# Point mutations in a minibinder against a fibronectin type III-like domain-containing protein

The target was a fibronectin type III-like domain-containing protein from Erysipelotrichales.

Target sequence: MYGFGYGLSYSQFEYSKVSLSSKKMSMDTVIEASVIVENKSEYEGVETVQMYINDVVSSVSRPVKELKGIKKITLKPYEKKKVDFIITNEMLKFYRCDMKYDSEAGKFIVYIGHDSLTNNEECFELIK

Starting sequence of the 81-residue minibinder: MIYQKIEKIGDIKIVLMPPIEKDPKKRWSLYRWNFKTNKIKLITKSEDYKKAEKAFDLYVKNGKDDPEYLKLVKELKKEVN

Backbone model:
């Protein structure tokens, strides 16, 4: 048996493009971020769907993609499932240089995929 | 691994969100989301999953005016400060 050192899965999962309910949110509204995940194999499999968010503006010294959501789904052979996450203002907060724990208006990138290396992304904006 | 929990009650959804990885206190967040207006409000946070889950379950079962729910949420709000 030949392993790649990161798992023994025979299932192939394909993701749709990230769909957003809106490209803008405020401090008291949300964006729903969705993908359709398809099992392209003849074997039932479990996929751990991960959502990451990157704050484009606040990442001036080092870009940081942070895990903000995770869902485990089971897909029968050739099955498709829609997976939804919500994006909240709380997820966008950080300790600012003035030590307040708050978010900043600006552009963000949401990623949904198999792991942190996914390039399945969409942009959204927090407005205040 | 404990995932977010969402339950619909009339025009709202009650949402229990796991901590974000970079939160040093690892707090669970309980929200009320009016999905018709898309307005969301943080009810409270908790470092204790079991208390946060209990608050979620009480709201779902008995509603926002349940005395046990209200007492628990008041307690949790004090712990956040």
């Amino acid at each position: 048996m030949y392993g790649f050192g990161y798992g023994l899965s025979y299932s192939q999962f394909e993701y749709s493009k990230v769909s957003l309910s809106s490209k803008k949110m405020s401090m008291d509204t949300v964006i729903e971020a969705s993908v359709i995940v398809e099992n392209k194999s003849e074997y039932e499999g479990v996929e751990t769907v991960q959502m990451y968010i990157n704050d484009v503006v606040s990442s001036v010294s080092r870009p940081v993609k942070e895990l903000k959501g995770i869902k485990k789904i089971t897909l029968k052979p050739y099955e498709k499932k829609k997976v939804d996450f919500i994006i909240t203002n709380e997820m966008l907060k950080f300790y600012r240089c003035d030590m307040k724990y708050d978010s900043e208006a600006g552009k963000f990138i949401v990623y949904i995929g198999h792991d942190s290396l996914t390039n399945n992304e969409e942009c959204f904006e927090l407005i205040k | 691994m404990i995932y977010q929990k969402i339950e619909k009650i009339g025009d709202i959804k009650i949402v229990l969100m796991p901590p974000i990885e970079k939160d040093p206190k690892k707090r669970w967040s309980l929200y009320r989301w009016n999905f018709k207006t898309n307005k969301i409000k943080l009810i409270t946070k908790s470092e204790d999953y079991k208390k946060a889950e209990k608050a979620f379950d009480l709201y779902v079962k008995n509603g926002k005016d349940d005395p046990e729910y209200l007492k628990l949420v008041k307690e949790l709000k004090k712990e956040v400060n």

All structures and changes in binding described here were predicted by computer, not measured in the laboratory.

1. Carrying V15→I, the binder was predicted to interact more strongly with the target than did the starting design, the first baseline. In the binder's second strand, V15 had rested against target I86, and isoleucine kept that contact with one more carbon. Binder I6 also came to lie against target D84 and I86. Binder N38 exchanged its hydrogen bond to the backbone of target V30 for contact with T29, and binder K39 lost its salt bridge to target D28. Fuller nonpolar packing around I86 probably outweighed these polar losses. The mutant became the baseline.

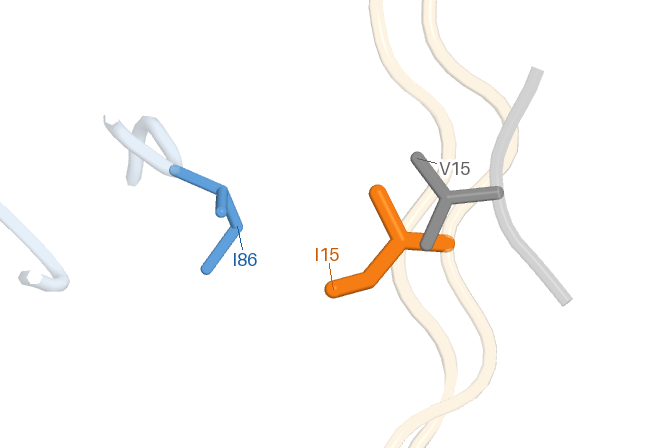
Binder mutation V15→I beside target I86, with the old side chain in gray, the new one in orange and the target residue in blue. Dashes in these pictures mark polar contacts in a single prediction; some don't hold up in repeat predictions, and the text doesn't count them.

2. The predicted effect of I40→L on binding was favorable. In the baseline, I40 of the binder's fourth strand touched target V30, whereas leucine reached both V30 and D28. Elsewhere, binder I20 lost contact with target Y101. Leucine is the same size as isoleucine but branches one carbon farther from the backbone, so the gain may have come from a shape better suited to this surface. The mutation was carried forward.

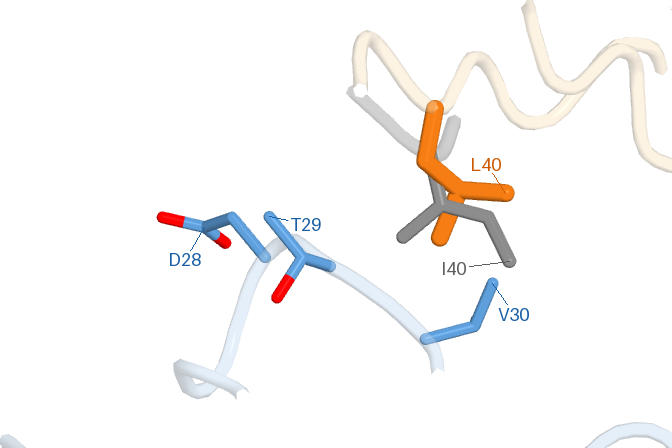
Binder mutation I40→L with target D28, T29 and V30.

3. With W33→Y installed, the design was predicted to be a far inferior binder. From the binder's third strand, the tryptophan had spanned target V30, E32 and I86. Tyrosine still met V30 and E32 but no longer reached I86. Its single ring was presumably too small to cover the nonpolar surface that the fused rings of tryptophan had buried. The baseline kept W33.

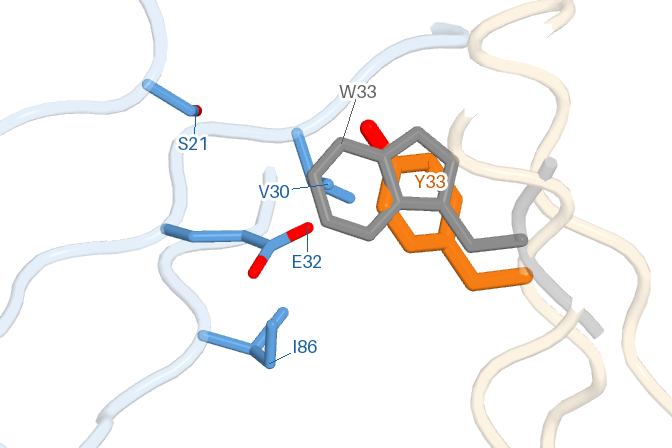
Binder mutation W33→Y with target S21, V30, E32 and I86.

4. The sequence containing I6→E was computed to bind the target more loosely than the baseline. I6, in the binder's first strand, had lain across target D84, F85 and I86, but glutamate only grazed K71. The binder shifted on the target, and its Q4 lost both its packing against F85 and I86 and its hydrogen bond to the I86 backbone. A new salt bridge from binder K22 to target E66 and a hydrogen bond from binder N38 to the V30 backbone did not compensate. A carboxylate was probably ill suited to a largely nonpolar site bordered by the acidic D84. The mutation was discarded.

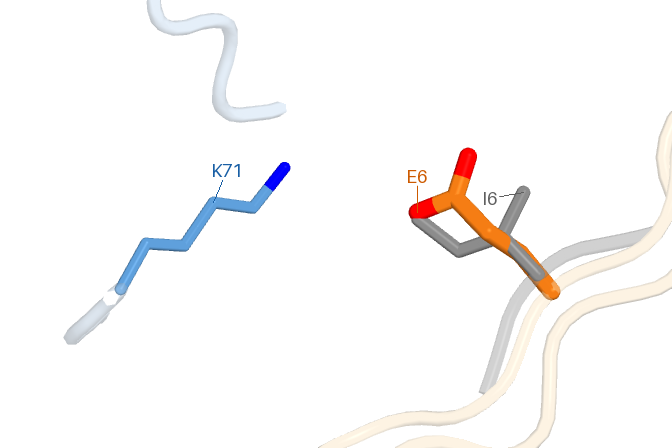
Binder mutation I6→E near target K71, with the old binder laid onto the new pose.

5. In terms of predicted binding, M17→F was a large step backward from the baseline. M17, in the binder's second strand, had been in contact with target M91. The mutant could not be placed on the target with confidence, so it offered no reliable contacts to explain the result. One possibility was that a rigid aromatic ring did not fit where a slender, flexible methionine had. M17 was retained.

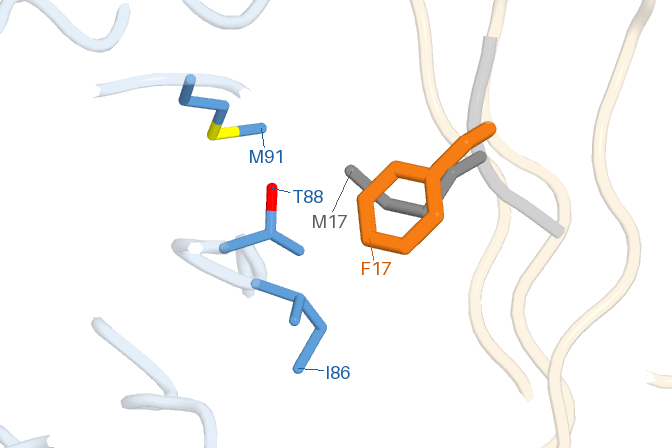
Binder mutation M17→F with target I86, T88 and M91.

6. I20→V, in a loop within the binder's contact region, was predicted to favor binding. Both side chains rested against target E90, so the mutated position kept its partner. The differences lay elsewhere, as binder M17 gained contact with target T88 and binder L40 with target T29. Removing a carbon may have let the binder settle more closely against the target. This mutant became the baseline.

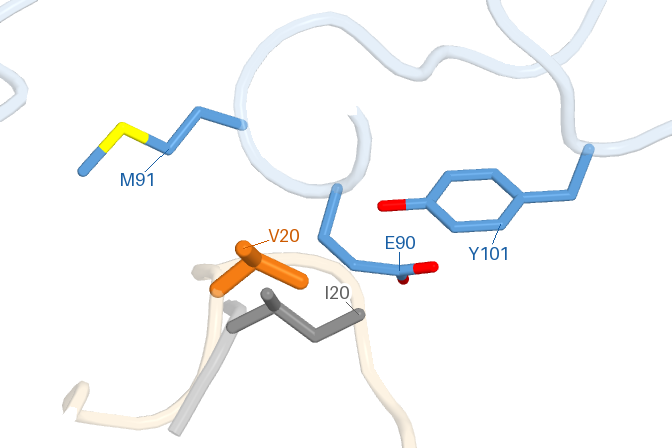
Binder mutation I20→V with target E90, M91 and Y101.

7. Carrying I6→R, the binder formed a modelled interaction far weaker than that of the baseline. Arginine replaced the first strand's packing against target D84, F85 and I86 with salt bridges to E32 and D84, while bringing its positive charge close to that of target K71. Binder Q4 left F85 and I86 for K71 and lost its hydrogen bond, although binder K22 paired with target E66 and binder P24 met target Y95. Since both charges fared poorly at position 6, the likeliest common cause was the loss of nonpolar packing, together with the displacement of Q4. The baseline was unchanged.

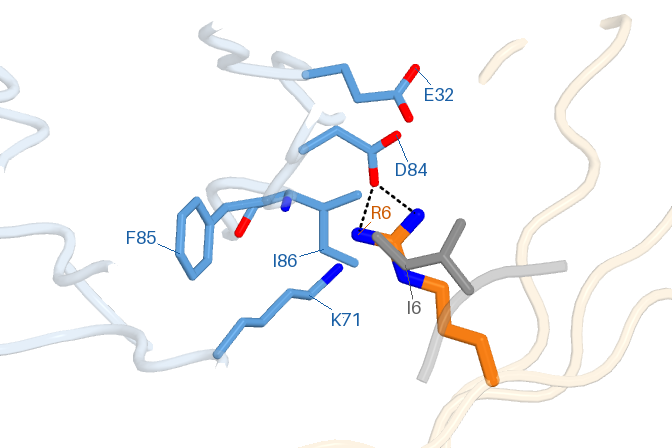
Binder mutation I6→R with target E32, K71, D84, F85 and I86.

8. The computed effect of Q4→I on binding was strongly detrimental. In the binder's N-terminal loop, glutamine had lain against target F85 and I86 and formed a hydrogen bond to the I86 backbone. Isoleucine, whose side chain cannot form hydrogen bonds, kept only the packing against I86. Binder I6 also lost contact with target D84 and F85, and binder K13 no longer lay against target E32. The fourth strand gained polar links to target D28 and V30, but these appeared to be a poor exchange for a glutamine that helped to position its neighbors. The mutation was not kept.

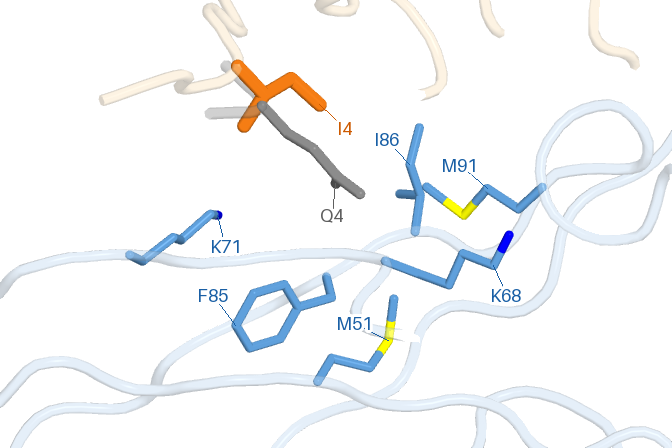
Binder mutation Q4→I with nearby target residues, including K71, F85, I86 and M91.

9. With Y3→M installed, the design was expected to bind about as well as the baseline. Y3, also in the binder's N-terminal loop, had touched target K71, and methionine touched both I70 and K71. The aromatic ring and its hydroxyl therefore seemed dispensable, but the added contact brought no clear benefit. Y3 stayed in the baseline.

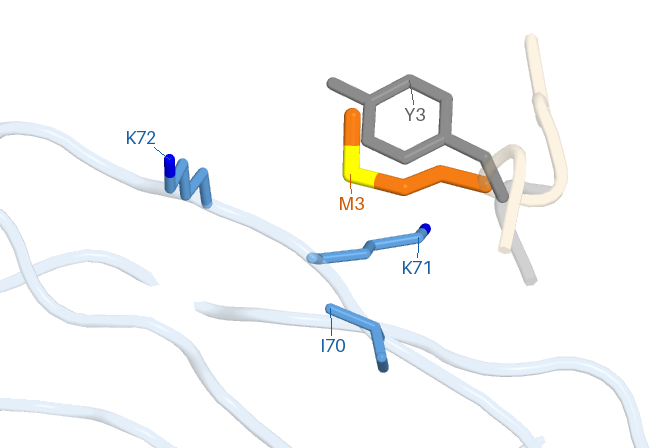
Binder mutation Y3→M with target I70, K71 and K72.

10. The sequence containing K13→R was predicted to bind the target more loosely. From the binder's second strand, lysine had lain against target E32 and formed a salt bridge with it. Arginine carried the same charge, yet it made no such bridge and only brushed E32. Its longer side chain and broad guanidinium group may have been harder to position against that carboxylate. The baseline kept K13.

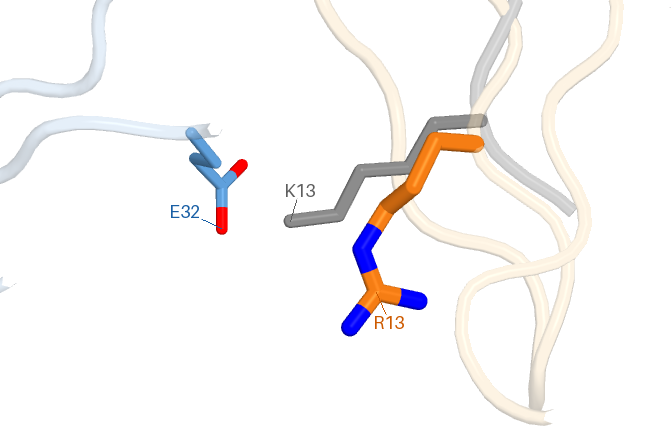
Binder mutation K13→R with target E32.

11. In terms of computed binding, K74→D was neither a clear gain nor a clear loss. Position 74 lay in the binder's second helix, where neither lysine nor aspartate made lasting contact with the target. This separation from the interface probably explained why even a charge reversal mattered so little. The mutation was not adopted.

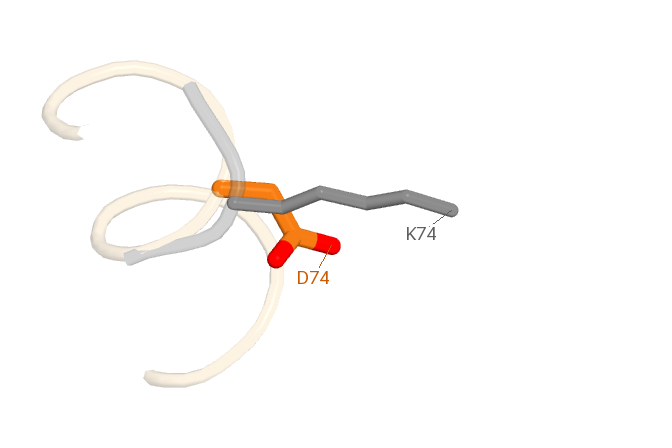
Binder mutation K74→D, with no target residue close enough to be drawn.

12. M1→E, at the binder's N terminus, had a roughly neutral influence on predicted binding. Methionine had rested against target I70, whereas glutamate found no consistent partner. The contact with I70 thus seemed to contribute little in this baseline, as might be expected at a flexible chain end. M1 was left in place.

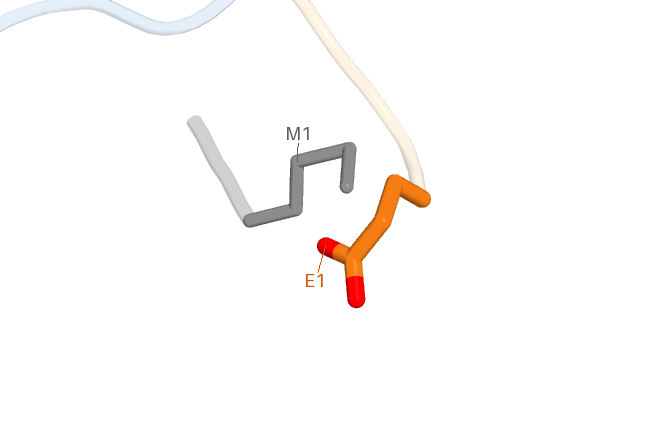
Binder mutation M1→E, with the old binder laid onto the new pose and no target residue close enough to be drawn.

13. Carrying W33→Y, this time alongside V20, the binder was predicted to interact far more weakly than the baseline. Tryptophan had covered target V30, E32 and I86 from the third strand, but tyrosine retained only V30. Binder M17 also lost its contact with target T88. The same outcome in two backgrounds, each with loss of the contact to I86, supported the inference that this site needed the breadth of the indole ring. W33 was again retained.

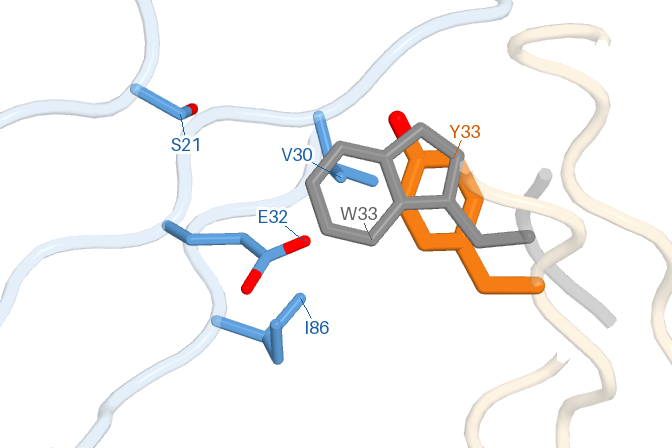
Binder mutation W33→Y among target S21, V30, E32 and I86.

14. The modelled effect of Q4→E on binding was detrimental. Glutamate has nearly the shape of glutamine, but its charged side chain cannot donate a hydrogen bond. This loop residue gave up target F85 and I86, including the bond to the I86 backbone, and formed a salt bridge with target K71 instead. Binder I6 lost its packing across D84, F85 and I86, while binder K22, P24 and Y31 gained contacts with target E66, Y95 and T88, respectively. The new interactions apparently could not replace those around I86, and the baseline stood.

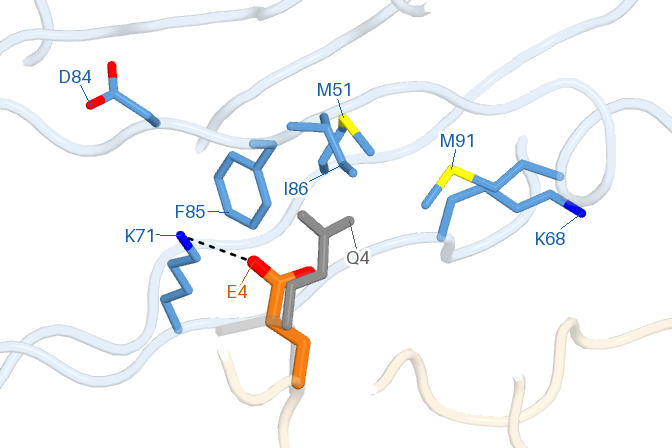
Binder mutation Q4→E with nearby target residues, including K71, D84, F85 and I86.

15. With K22→L installed, the design was predicted to be a roughly equivalent binder. Lysine and leucine at this binder loop position both lay against target Y101. The hydrocarbon portion of either side chain can rest on an aromatic ring, which suggested that the lysine's charge mattered little here. The baseline kept K22.

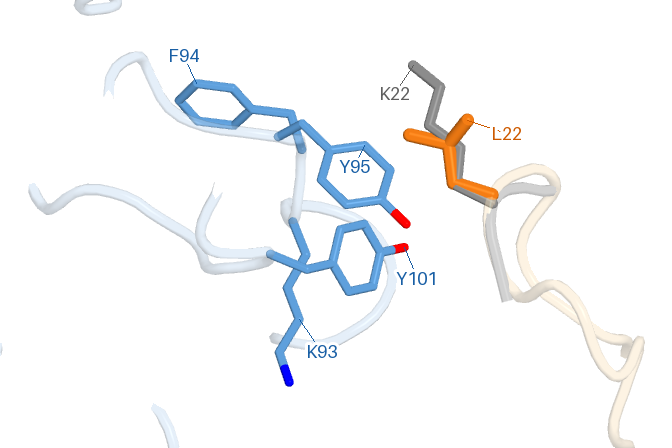
Binder mutation K22→L with target K93, F94, Y95 and Y101.

16. The sequence containing I2→G was computed to bind the target more tightly. I2, in the binder's N-terminal loop, had made no lasting contact, and glycine only skimmed target I70. The neighboring binder residue M1, however, gained contacts with target L67, K68 and G69. Glycine permits backbone angles that a β-branched residue resists, and this freedom may have let the chain end lie along the target's strand. The mutant became the baseline.

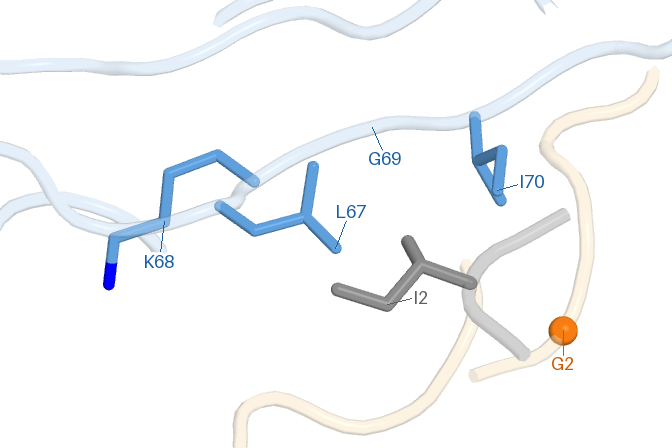
Binder mutation I2→G with target L67, K68, G69 and I70.

17. In terms of predicted binding, Q4→E in the baseline containing G2 was a large step backward. Glutamate again formed a salt bridge with target K71 at the expense of the packing against F85 and I86 and the hydrogen bond to the I86 backbone. This time the binder shifted, so that its M1 lost target K68 and G69 and its Y3 lost target I70. The fourth strand gained polar links to target D28 and V30 without offsetting these losses. The penalty may have exceeded that in mutant 14 because the newly seated N terminus was also disturbed. Q4 was retained.

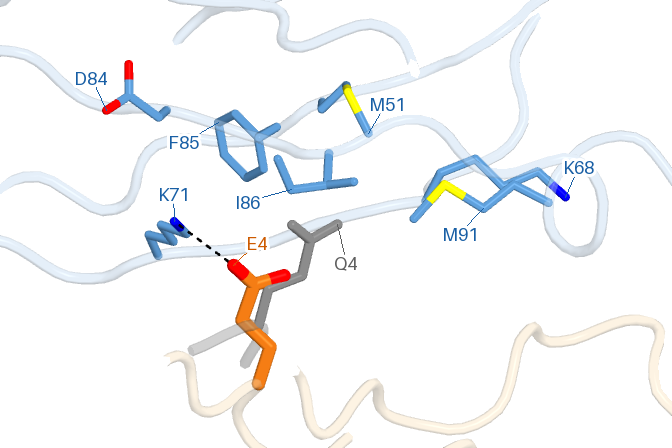
Binder mutation Q4→E among target residues including K68, K71, F85 and I86.

The best design overall was mutant 16, which combined I2→G, V15→I, I20→V and I40→L. It was predicted to bind far better than the starting design, and its interface was modelled with confidence.

Final sequence: MGYQKIEKIGDIKIILMPPVEKDPKKRWSLYRWNFKTNKLKLITKSEDYKKAEKAFDLYVKNGKDDPEYLKLVKELKKEVN

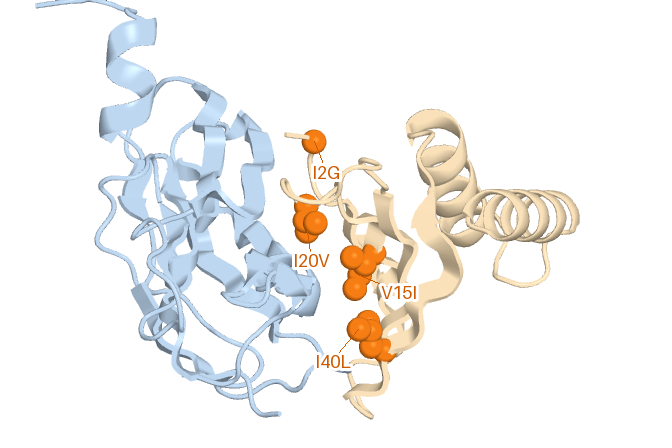
The whole final complex, with the target in pale blue, the binder in pale orange and the side chains that differ from the start as orange spheres.

Taken together, the predictions favored a binder that surrounded target I86 and covered the adjoining strand surface. On the binder, this meant glutamine at position 4 to bond with the I86 backbone, isoleucines at 6 and 15 for nonpolar packing, and tryptophan at 33 to span target V30, E32 and I86. Around this center, they favored lysine at 13 to pair with target E32, flexible methionine at 17 against T88 and M91, compact valine at 20 against E90, and leucine at 40 along D28 to V30. Glycine at 2 appeared to help binder M1 lie along target L67 to I70. Binder positions 3, 22 and 74 tolerated the substitutions tried, as did position 1 before G2 was introduced.

The predictions disfavored either charge at binder position 6, loss of the amide at 4, the smaller ring of tyrosine at 33, phenylalanine at 17 and arginine at 13. Above all, they argued against trading the contacts around target I86 for new salt bridges, since every mutant that made this exchange was predicted to bind more weakly.